Shaping a nanobody against a DUF1311 domain-containing protein

The target is a DUF1311 domain-containing protein from Sphingomonadaceae, with this sequence: MPAVIFIMAIQAAIAGPPQDTTEGCNDKYGTAALSSCYSEHAESWKRRVIAAYPIALDHTKGRQRDALKRAQDAWLKYRAASCEFYELEQGSIHFIWGAYCMLDLTRRRALELEEYVQP

The starting nanobody, numbered sequentially along its chain, is: EVKLVESGGGLVQPGGSLRLSCAASGSILRFYLMGWYRQTPGKQRDLVADIDDGGSTDYGDSVKGRFTISRDNTKNTVYLQMNSLKPEDTAVYYCYGLDGPSGIYWGQGTQVTVSS

Predicted structure:
């Protein structure tokens, strides 16, 4: 449908990081409170990445273990660059998009690592 | 579905004033943030102003002191009072609303032209 595609393209002129979770921050009001909520949750997920990664390494050997190390290094660089992109947005949007980017990418990585090591 | 509709654009002489409105409709409860960007052909979009649901505002440097943003949370409507307009304010003005962590909606834009 050409008209539908055209409308979607206009609304995607600028867009934030993909929304995958609300993390229980929906009851905040004001950009400062919302941004702080996302940052606090991101720190919790960061701790889960830190805990899960060595366990995942212990379940791998040889070339697979080397690939996991490279994947983790690449993920850290990807997260930093991707979230810096959103942090550079004008206006008050950058507070929300930057903090949510850190939360969402860190959450997804923690879940990936935890899923690998679960029974 | 959710729509943002701008109104109030037009042609005005330098030194004049305009008031833009942007109303949201659809099944959205509240935007965390509403605001305005503007774009001149061939240039990047620039922040004009935004306002969060607690009333905190931010303004682009070139409009501070001349433009005032306000909102009516009960109607999901944002307003932009533009005073002391200059030819450099000529642009398409886009309303936006942020309804979630990264969910952003854009209006189709309204032309503001400041010319003798």
């Amino acid at each position: 449908m050409p008209a539908v595609i055209f409308i979607m393209a206009i609304q995607a002129a600028i867009a934030g990081p993909p929304q995958d979770t609300t993390e229980g921050c929906n009851d905040k009001y004001g950009t400062a409170a919302l941004s702080s909520c996302y940052s606090e949750h991101a720190e919790s997920w960061k701790r889960r990445v830190i805990a899960a990664y060595p366990i995942a390494l212990d379940h791998t050997k040889g070339r697979q273990r080397d690939a996991l190390k490279r994947a983790q290094d690449a993920w850290l660089k990807y997260r930093a660059a991707s979230c810096e992109f959103y942090e550079l947005e004008q206006g008050s949007i950058h507070f929300i998009w930057g903090a949510y980017c850190m939360l969402d990418l860190t959450r997804r990585r923690a879940l990936e690592l935890e899923e690998y090591v679960q029974p | 579905e959710v729509k943002l509709v701008e109104s109030g654009g037009g042609l005005v002489q330098p030194g004049g004033s305009l008031r833009l409105s942007c109303a949201a409709s659809g099944s959205i409860l509240r935007f965390y943030l509403m605001g305005w960007y503007r774009q001149t052909p061939g240039k990047q979009r620039d922040l004009v102003a935004d306002i969060d649901d607690g009333g905190s505002t931010d303004y682009g440097d070139s409009v501070k002191g001349r433009f005032t943003i306000s909102r009516d949370n009960t109607k999901n409507t944002v307003y932009l009072q533009m005073n002391s307009l200059k030819p450099e304010d000529t642009a398409v003005y886009y309303c936006y609303g942020l309804d979630g962590p990264s969910g952003i909606y854009w209006g189709q834009g309204t032309q503001v032209t400041v010319s003798s």

Every structure and binding outcome here is a computer prediction, and none has been measured.

Can you say whether, with phenylalanine in place of the binder's Tyr32, it is predicted to attach better than before? No, about as before. In CDR1, Tyr32 packs against the target's Leu34 and hydrogen-bonds to the backbone of Asn26. Phenylalanine lacks the hydroxyl and keeps only the packing, so that bond seems dispensable. The starting design remains the parent, the best design so far, on which each candidate is built.

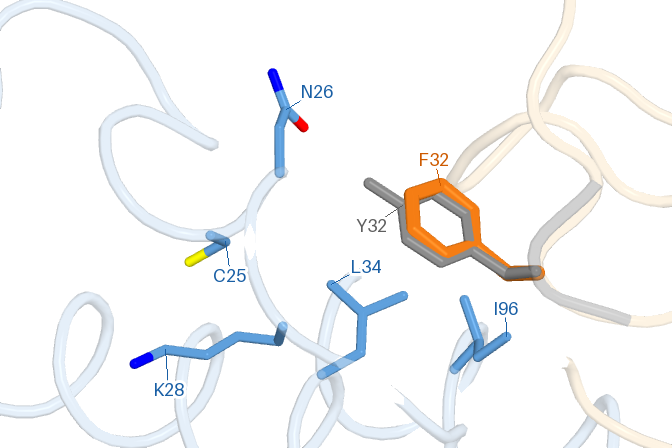
Phenylalanine in place of Tyr32 near the target's Asn26 and Leu34, with the old side chain gray, the new one orange and target residues blue. Throughout, dashed lines are the polar contacts of just the one model drawn; only those that persist from model to model count as bonds in the text.

What is your view: does methionine in place of Ser102, in the binder's CDR3, push the predicted affinity up or down? Up. Serine lies against the target's Gly16 and Pro17 and hydrogen-bonds to the backbone of Pro17 and Gln19. Methionine instead reaches the target's Tyr86, Trp97 and Tyr100. A flexible, nonpolar side chain suits aromatic rings, and this packing probably outweighs the lost bonds. The candidate becomes the parent.

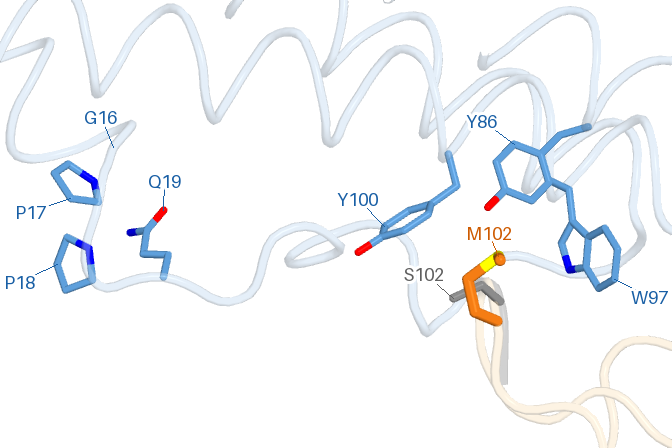
Methionine in place of Ser102, with the target's Pro17, Gln19, Tyr86, Trp97 and Tyr100.

True or false: with leucine in place of Asp53 and phenylalanine in place of Leu98, the binder is no longer expected to bind as well as the parent. True, it is predicted to bind less well. In the parent, Asp53 of CDR2 packs on the target's Tyr29 and hydrogen-bonds with Tyr29 and Gly30, while Leu98 of CDR3 meets the target's Ile96. The candidate has no reliable modelled position, so we cannot tell which swap is responsible. Both are dropped.

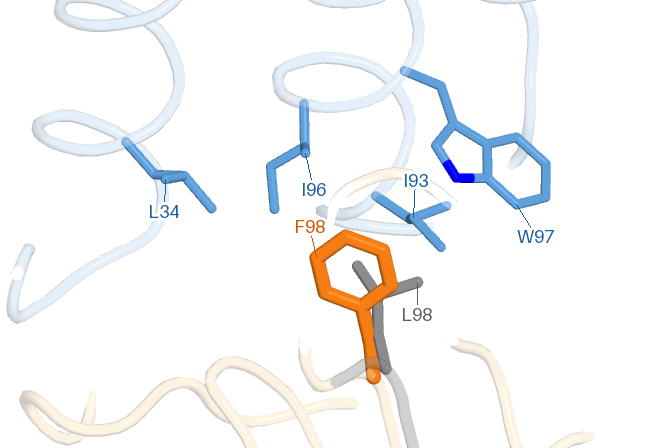
Phenylalanine in place of Leu98, with the target's Leu34, Ile93, Ile96 and Trp97.

Would a candidate with histidine in place of Gly54 and phenylalanine in place of Ile104 be predicted to bind less well than the parent? Yes, less well. Gly54, in CDR2, only grazes the target's Tyr29 and Gly30, and Ile104, in CDR3, only brushes Ile93 and Trp97. Rings might fill such gaps, but no convincing complex emerges. A light contact need not mean spare room, and the parent stays.

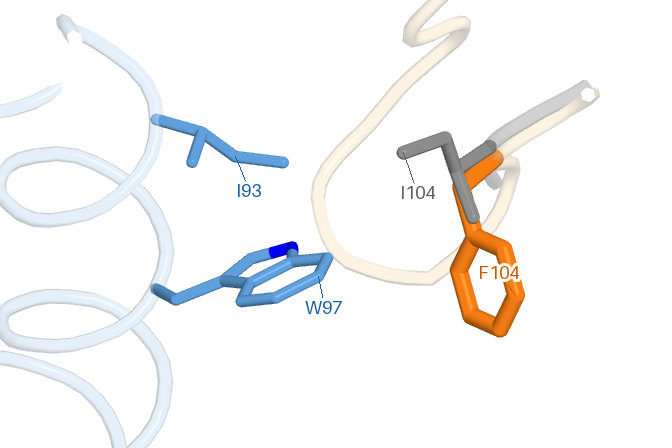
Phenylalanine in place of Ile104, beside the target's Ile93 and Trp97.

With threonine in place of Asp50 and asparagine in place of Asp58, both in CDR2, does the modelled binder attach better? No, far less well. Asp50 hydrogen-bonds to both the side chain and the backbone of the target's Ser92, whereas Asp58 hardly reaches Gly91 and Ser92. The candidate cannot be placed with confidence and is set aside. Losing the carboxylate at 50 is the likelier cause, though the swaps are not separated.

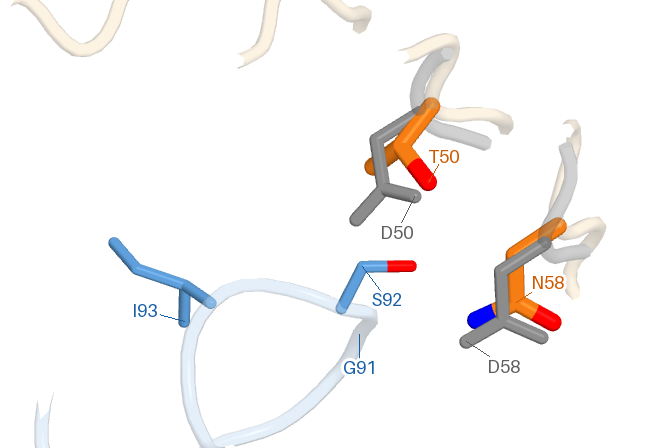
Threonine in place of Asp50 and asparagine in place of Asp58, with the target's Gly91, Ser92 and Ile93.

Which way would you expect phenylalanine in place of Leu33, in CDR1, to move the computed affinity? Down, and a long way. Leucine rests on the target's Ser92 and Ile93, and with phenylalanine the binder finds no dependable fit. Both side chains are hydrophobic, so the trouble is probably the size or shape of the ring. Leucine stays.

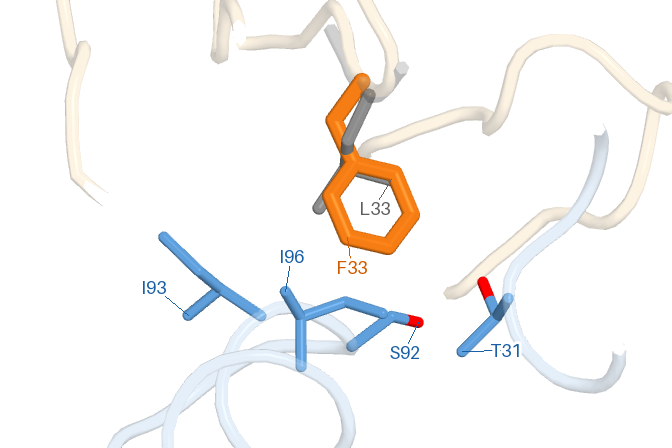
Phenylalanine in place of Leu33, with the target's Thr31, Ser92, Ile93 and Ile96.

True or false: phenylalanine in place of Leu33, together with alanine in place of Asp50, leaves predicted binding below the parent's. True, far below. Both binder positions meet the target's Ser92, so a smaller residue at 50 could conceivably make room for the ring. But alanine cannot form the aspartate's hydrogen bonds, the complex remains uncertain, and neither swap is kept.

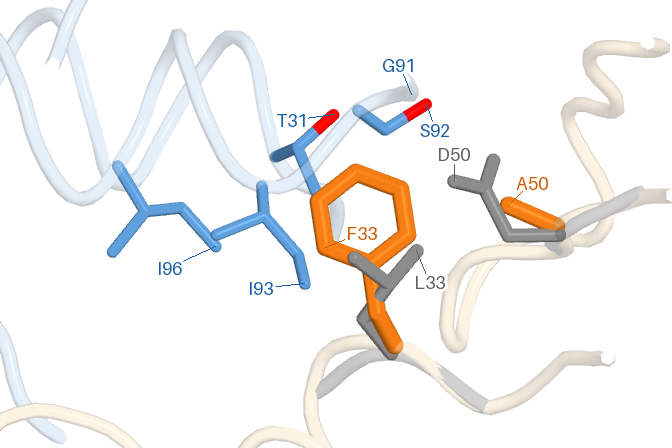
Phenylalanine in place of Leu33 and alanine in place of Asp50, laid onto the parent's pose near the target's Ser92 and Ile93.

Would glutamate in place of Tyr32 give a weaker predicted binder than the parent? Yes, much weaker, with no trustworthy arrangement on the target. Phenylalanine was tolerated here and preserved the contact with the target's Leu34. Glutamate removes the ring and brings a charge toward that leucine, which suggests that the position needs a nonpolar face. We discard it.

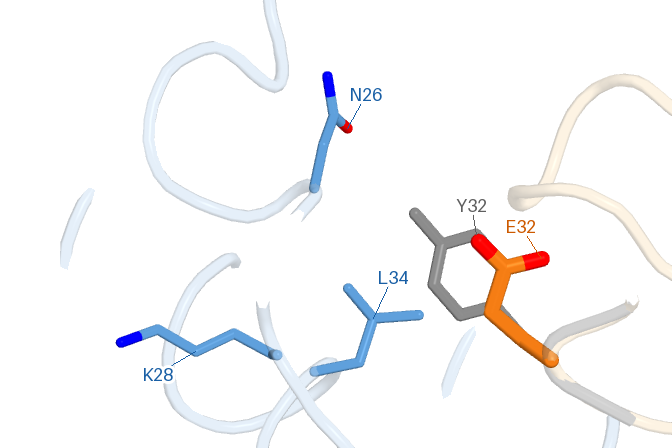
Glutamate in place of Tyr32, laid onto the parent's pose near the target's Asn26, Lys28 and Leu34.

Can you tell whether glycine in place of both Leu33 and Asp53 improves the predicted attachment? No, it makes it far poorer, and the model cannot settle on a complex. The swaps remove side chains that meet the target at Ser92 and Ile93 and at Tyr29 and Gly30, and glycine may also loosen both binder loops. Either effect could contribute, and the parent is unchanged.

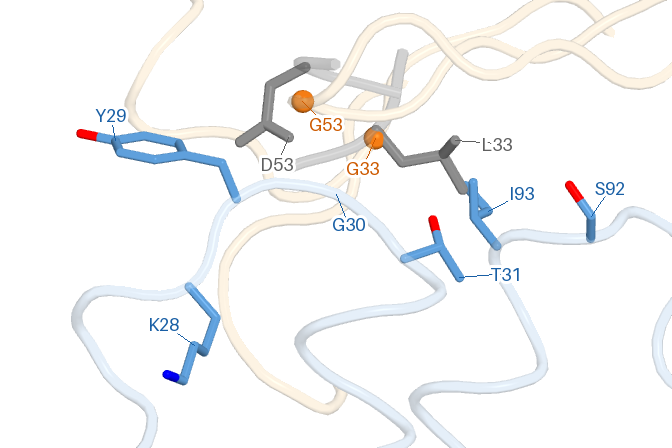
Glycine in place of Leu33 and Asp53, with the target's Tyr29, Gly30, Ser92 and Ile93.

Do histidine in place of Leu33 and leucine in place of Tyr96 send the predicted affinity up or down? Sharply down. Tyr96, in CDR3, makes only glancing contact with the target's Ile93, while Leu33 packs against it. With no credible structure to inspect, suspicion falls on the polar ring at 33, since the other replacements there also accompany large losses. The pair is not retained.

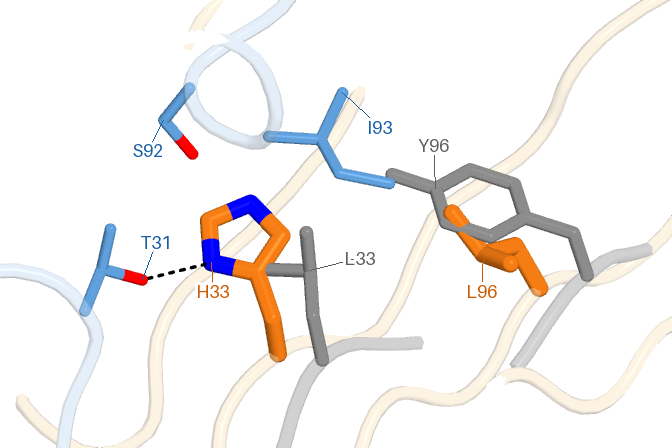
Histidine in place of Leu33 and leucine in place of Tyr96, with the target's Thr31, Ser92 and Ile93.

True or false: with threonine in place of Arg30 and glycine in place of Pro101, the binder falls short of the parent in the prediction. True, by a wide margin. Arg30, in CDR1, hydrogen-bonds to the backbone of the target's Asn26 and Lys28. Pro101, in CDR3, nestles against the target's Thr22, Tyr38 and Tyr100, and its backbone bonds to Trp97. Threonine has less reach, and glycine lacks proline's ring and stiffness, so either could explain why no firm pose appears. The parent stands.

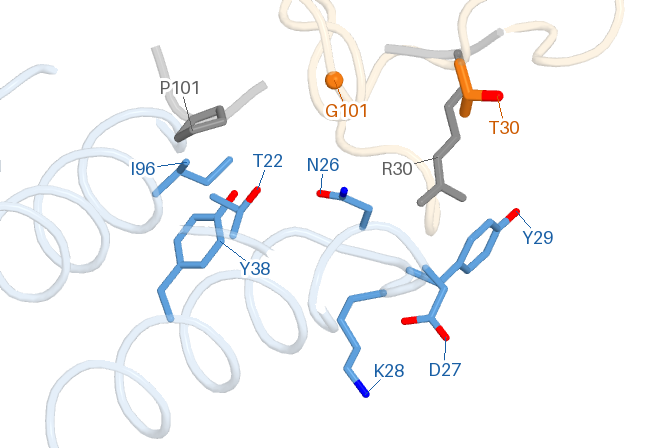
Threonine in place of Arg30 and glycine in place of Pro101, laid onto the parent's pose with the target's Thr22, Asn26, Lys28 and Tyr38.

Would phenylalanine in place of Tyr32, with valine in place of Ile104, be expected to bind less well than the parent? No, about as well. Phenylalanine again keeps the target's Leu34 and gives up the bond to Asn26. Valine, like isoleucine, only skims the target's Ile93 and Trp97, so there seems little to lose by shortening it. Without a gain, neither swap is adopted.

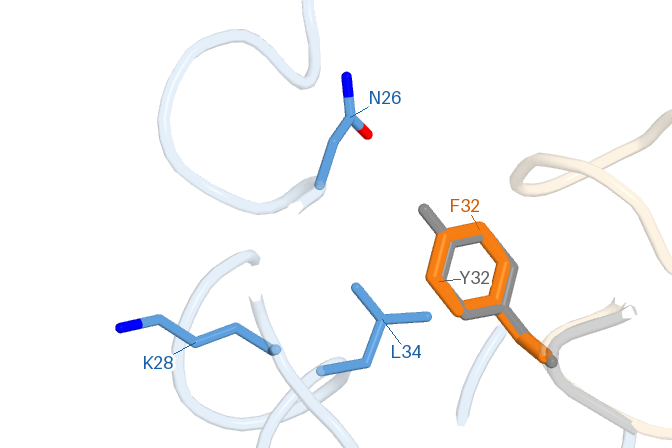
Phenylalanine in place of Tyr32, with the target's Asn26, Lys28 and Leu34.

After phenylalanine in place of Tyr96 and tyrosine in place of Pro101, is the binder predicted to hold the target better? No, far less well, and where it would sit is unclear. The first swap merely removes a hydroxyl from a residue at the fringe of the target's Ile93. The second puts a large ring where compact proline fits against the target's Tyr38 and Tyr100, making it the more plausible culprit. Both are abandoned.

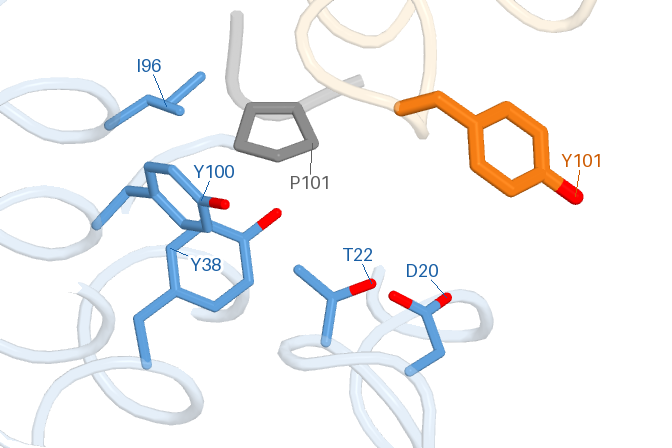
Tyrosine in place of Pro101, laid onto the parent's pose with the target's Thr22, Tyr38 and Tyr100.

What do you think of alanine in place of Gly54 with leucine in place of Tyr96: does the modelled affinity rise or fall? It rises. Alanine packs on the target's Tyr29, which glycine scarcely touched, while leucine stays as marginal to Ile93 as tyrosine was. The added methyl group is an appealing explanation, but neither swap is tested alone. Both enter the new parent, so leucine at 96 is evidently compatible with this interface.

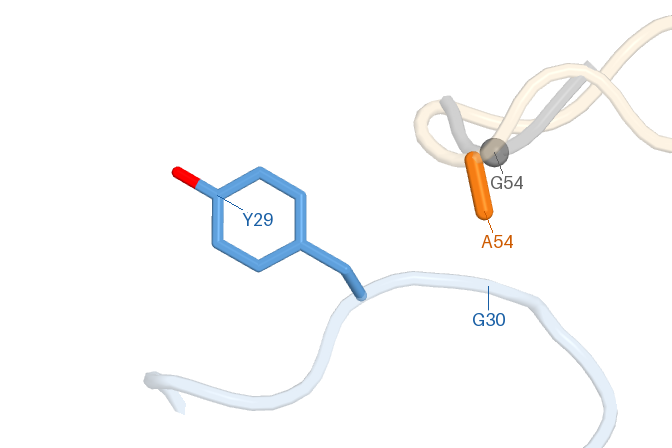
Alanine in place of Gly54, beside the target's Tyr29 and Gly30.

True or false: on this new parent, phenylalanine in place of Leu33 lowers the predicted binding. True, and greatly. The ring keeps the target's Ser92 and Ile93 and adds Ile96. The binder's Asp46 also gains a hydrogen bond to the target's Gln90, and its Leu98 reaches Ile93. However, its Asp50 stops packing on Ser92 and its Ala54 leaves Tyr29. The ring seems to buy contacts by shifting its neighbors, and leucine is retained.

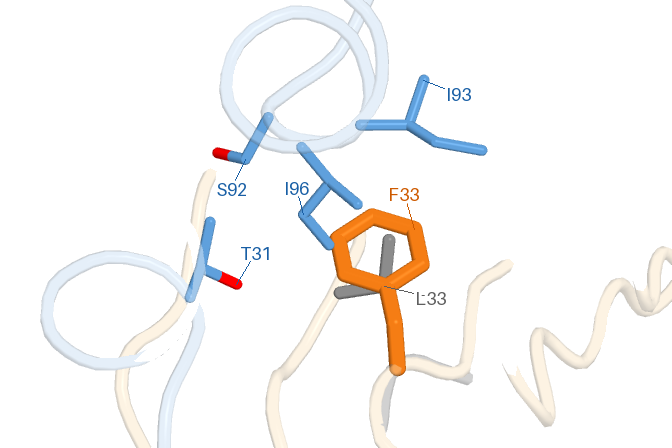
Phenylalanine in place of Leu33, among the target's Thr31, Ser92, Ile93 and Ile96.

Would the candidate with phenylalanine in place of Tyr32 and proline in place of Gly100 bind less well in the model? No, it is predicted to bind better. Tyr32 in this parent touches only the target's Leu34, whereas phenylalanine also packs on Tyr29, Gly30, Thr31 and Ile96. In CDR3, proline meets Leu34 where glycine had no steady contact, and may stiffen the loop. The gain comes although the binder's Arg30 loses its bonds to Asn26 and Lys28, and its Asp52 its packing on Thr31. Phenylalanine was neutral earlier, so proline or the combination may be responsible. This becomes the parent.

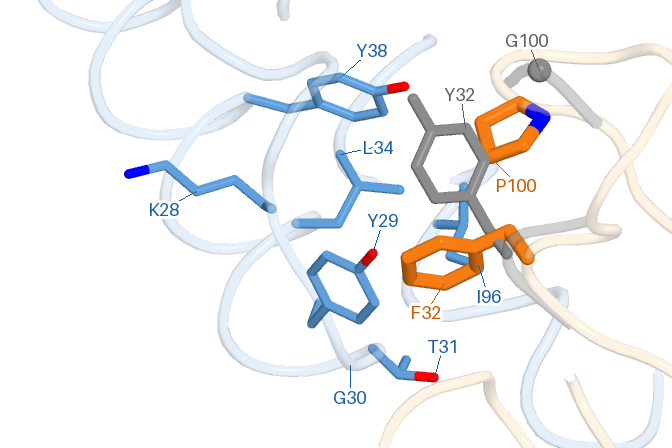
Phenylalanine in place of Tyr32 and proline in place of Gly100, with the target's Tyr29, Gly30, Thr31, Leu34 and Ile96.

Can you say whether leucine in place of Asp53 now improves the computed attachment? No, it is about as before. Leucine loses the hydrogen bond to the target's Gly30 but still packs on Tyr29 and forms a backbone bond with it, and the binder's Ala54 gains both kinds of contact with Tyr29. The exchange appears even, so aspartate stays. This hints that Phe98 caused the earlier loss when paired with this swap, although the parent differed.

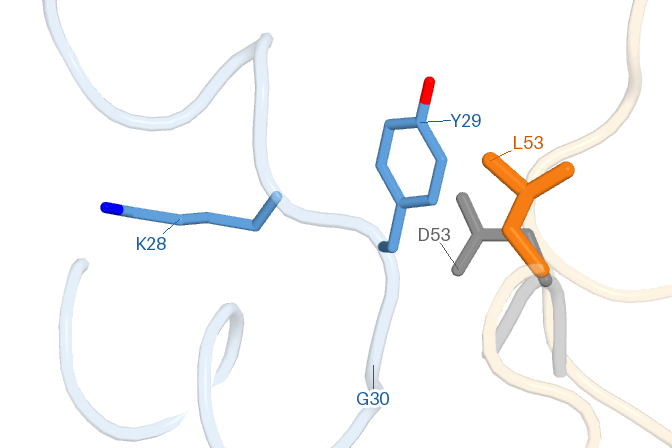
Leucine in place of Asp53, with the target's Lys28, Tyr29 and Gly30.

Would you expect phenylalanine in place of both Leu33 and Leu98 to push the predicted affinity up or down? Far down. Phe33 still meets the target's Ser92 and Ile93, and Phe98 adds Ile93 to the existing contact with Ile96. Yet the binder's Tyr37 loses its packing on the target's Gln90, and its Leu96 no longer reaches Ile93. Crowding is a reasonable inference, though Phe33 alone was already very costly. The parent is kept.

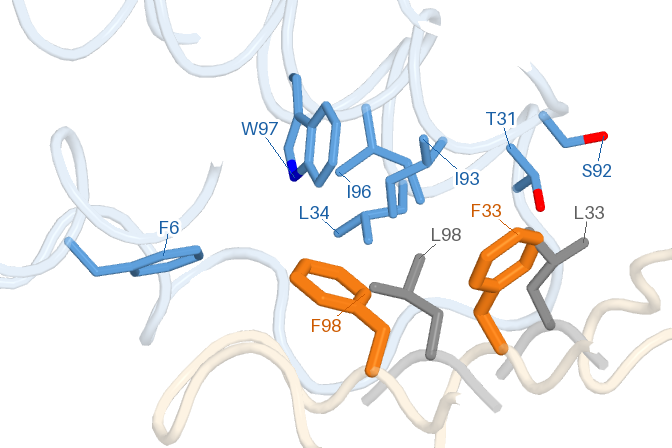
Phenylalanine in place of Leu33 and Leu98, with the target's Ser92, Ile93, Ile96 and Trp97.

The best design overall carries Phe32, Ala54, Leu96, Pro100 and Met102, and is predicted to bind far better than the start, with a confidently modelled interface. Its sequence is: EVKLVESGGGLVQPGGSLRLSCAASGSILRFFLMGWYRQTPGKQRDLVADIDDAGSTDYGDSVKGRFTISRDNTKNTVYLQMNSLKPEDTAVYYCLGLDPPMGIYWGQGTQVTVSS

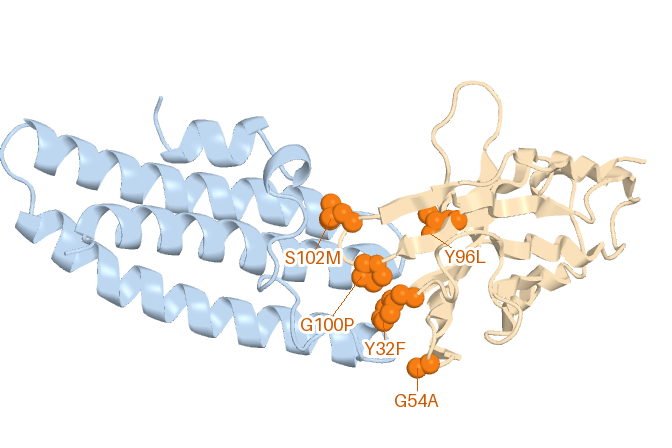
The final complex, with the target pale blue, the binder pale orange and the side chains that differ from the start as orange spheres.

So what does this target want? The predictions favor nonpolar side chains of well-matched size against its helices: methionine at binder position 102 for Tyr86, Trp97 and Tyr100, proline at 101 for Tyr38 and Tyr100, and leucines at 33 and 98 for Ile93 and Ile96. Around the target's Leu34 they favor an uncharged ring at 32 together with proline at 100. Alanine at 54 and leucine at 96 are favored as a pair.

The modelled polar anchors are the binder's Asp50 on the target's Ser92, its Asp52 on Thr31, and the backbone of its framework residues Arg45 and Leu47 on Gln90. Position 53 accepts aspartate or leucine, and 104 isoleucine or valine. The predictions argue most firmly against phenylalanine at 33 and glutamate at 32. On the weaker evidence of paired swaps, they also discourage other replacements of Leu33, changes to Asp50 or Pro101, and rings at 54, 98 or 104.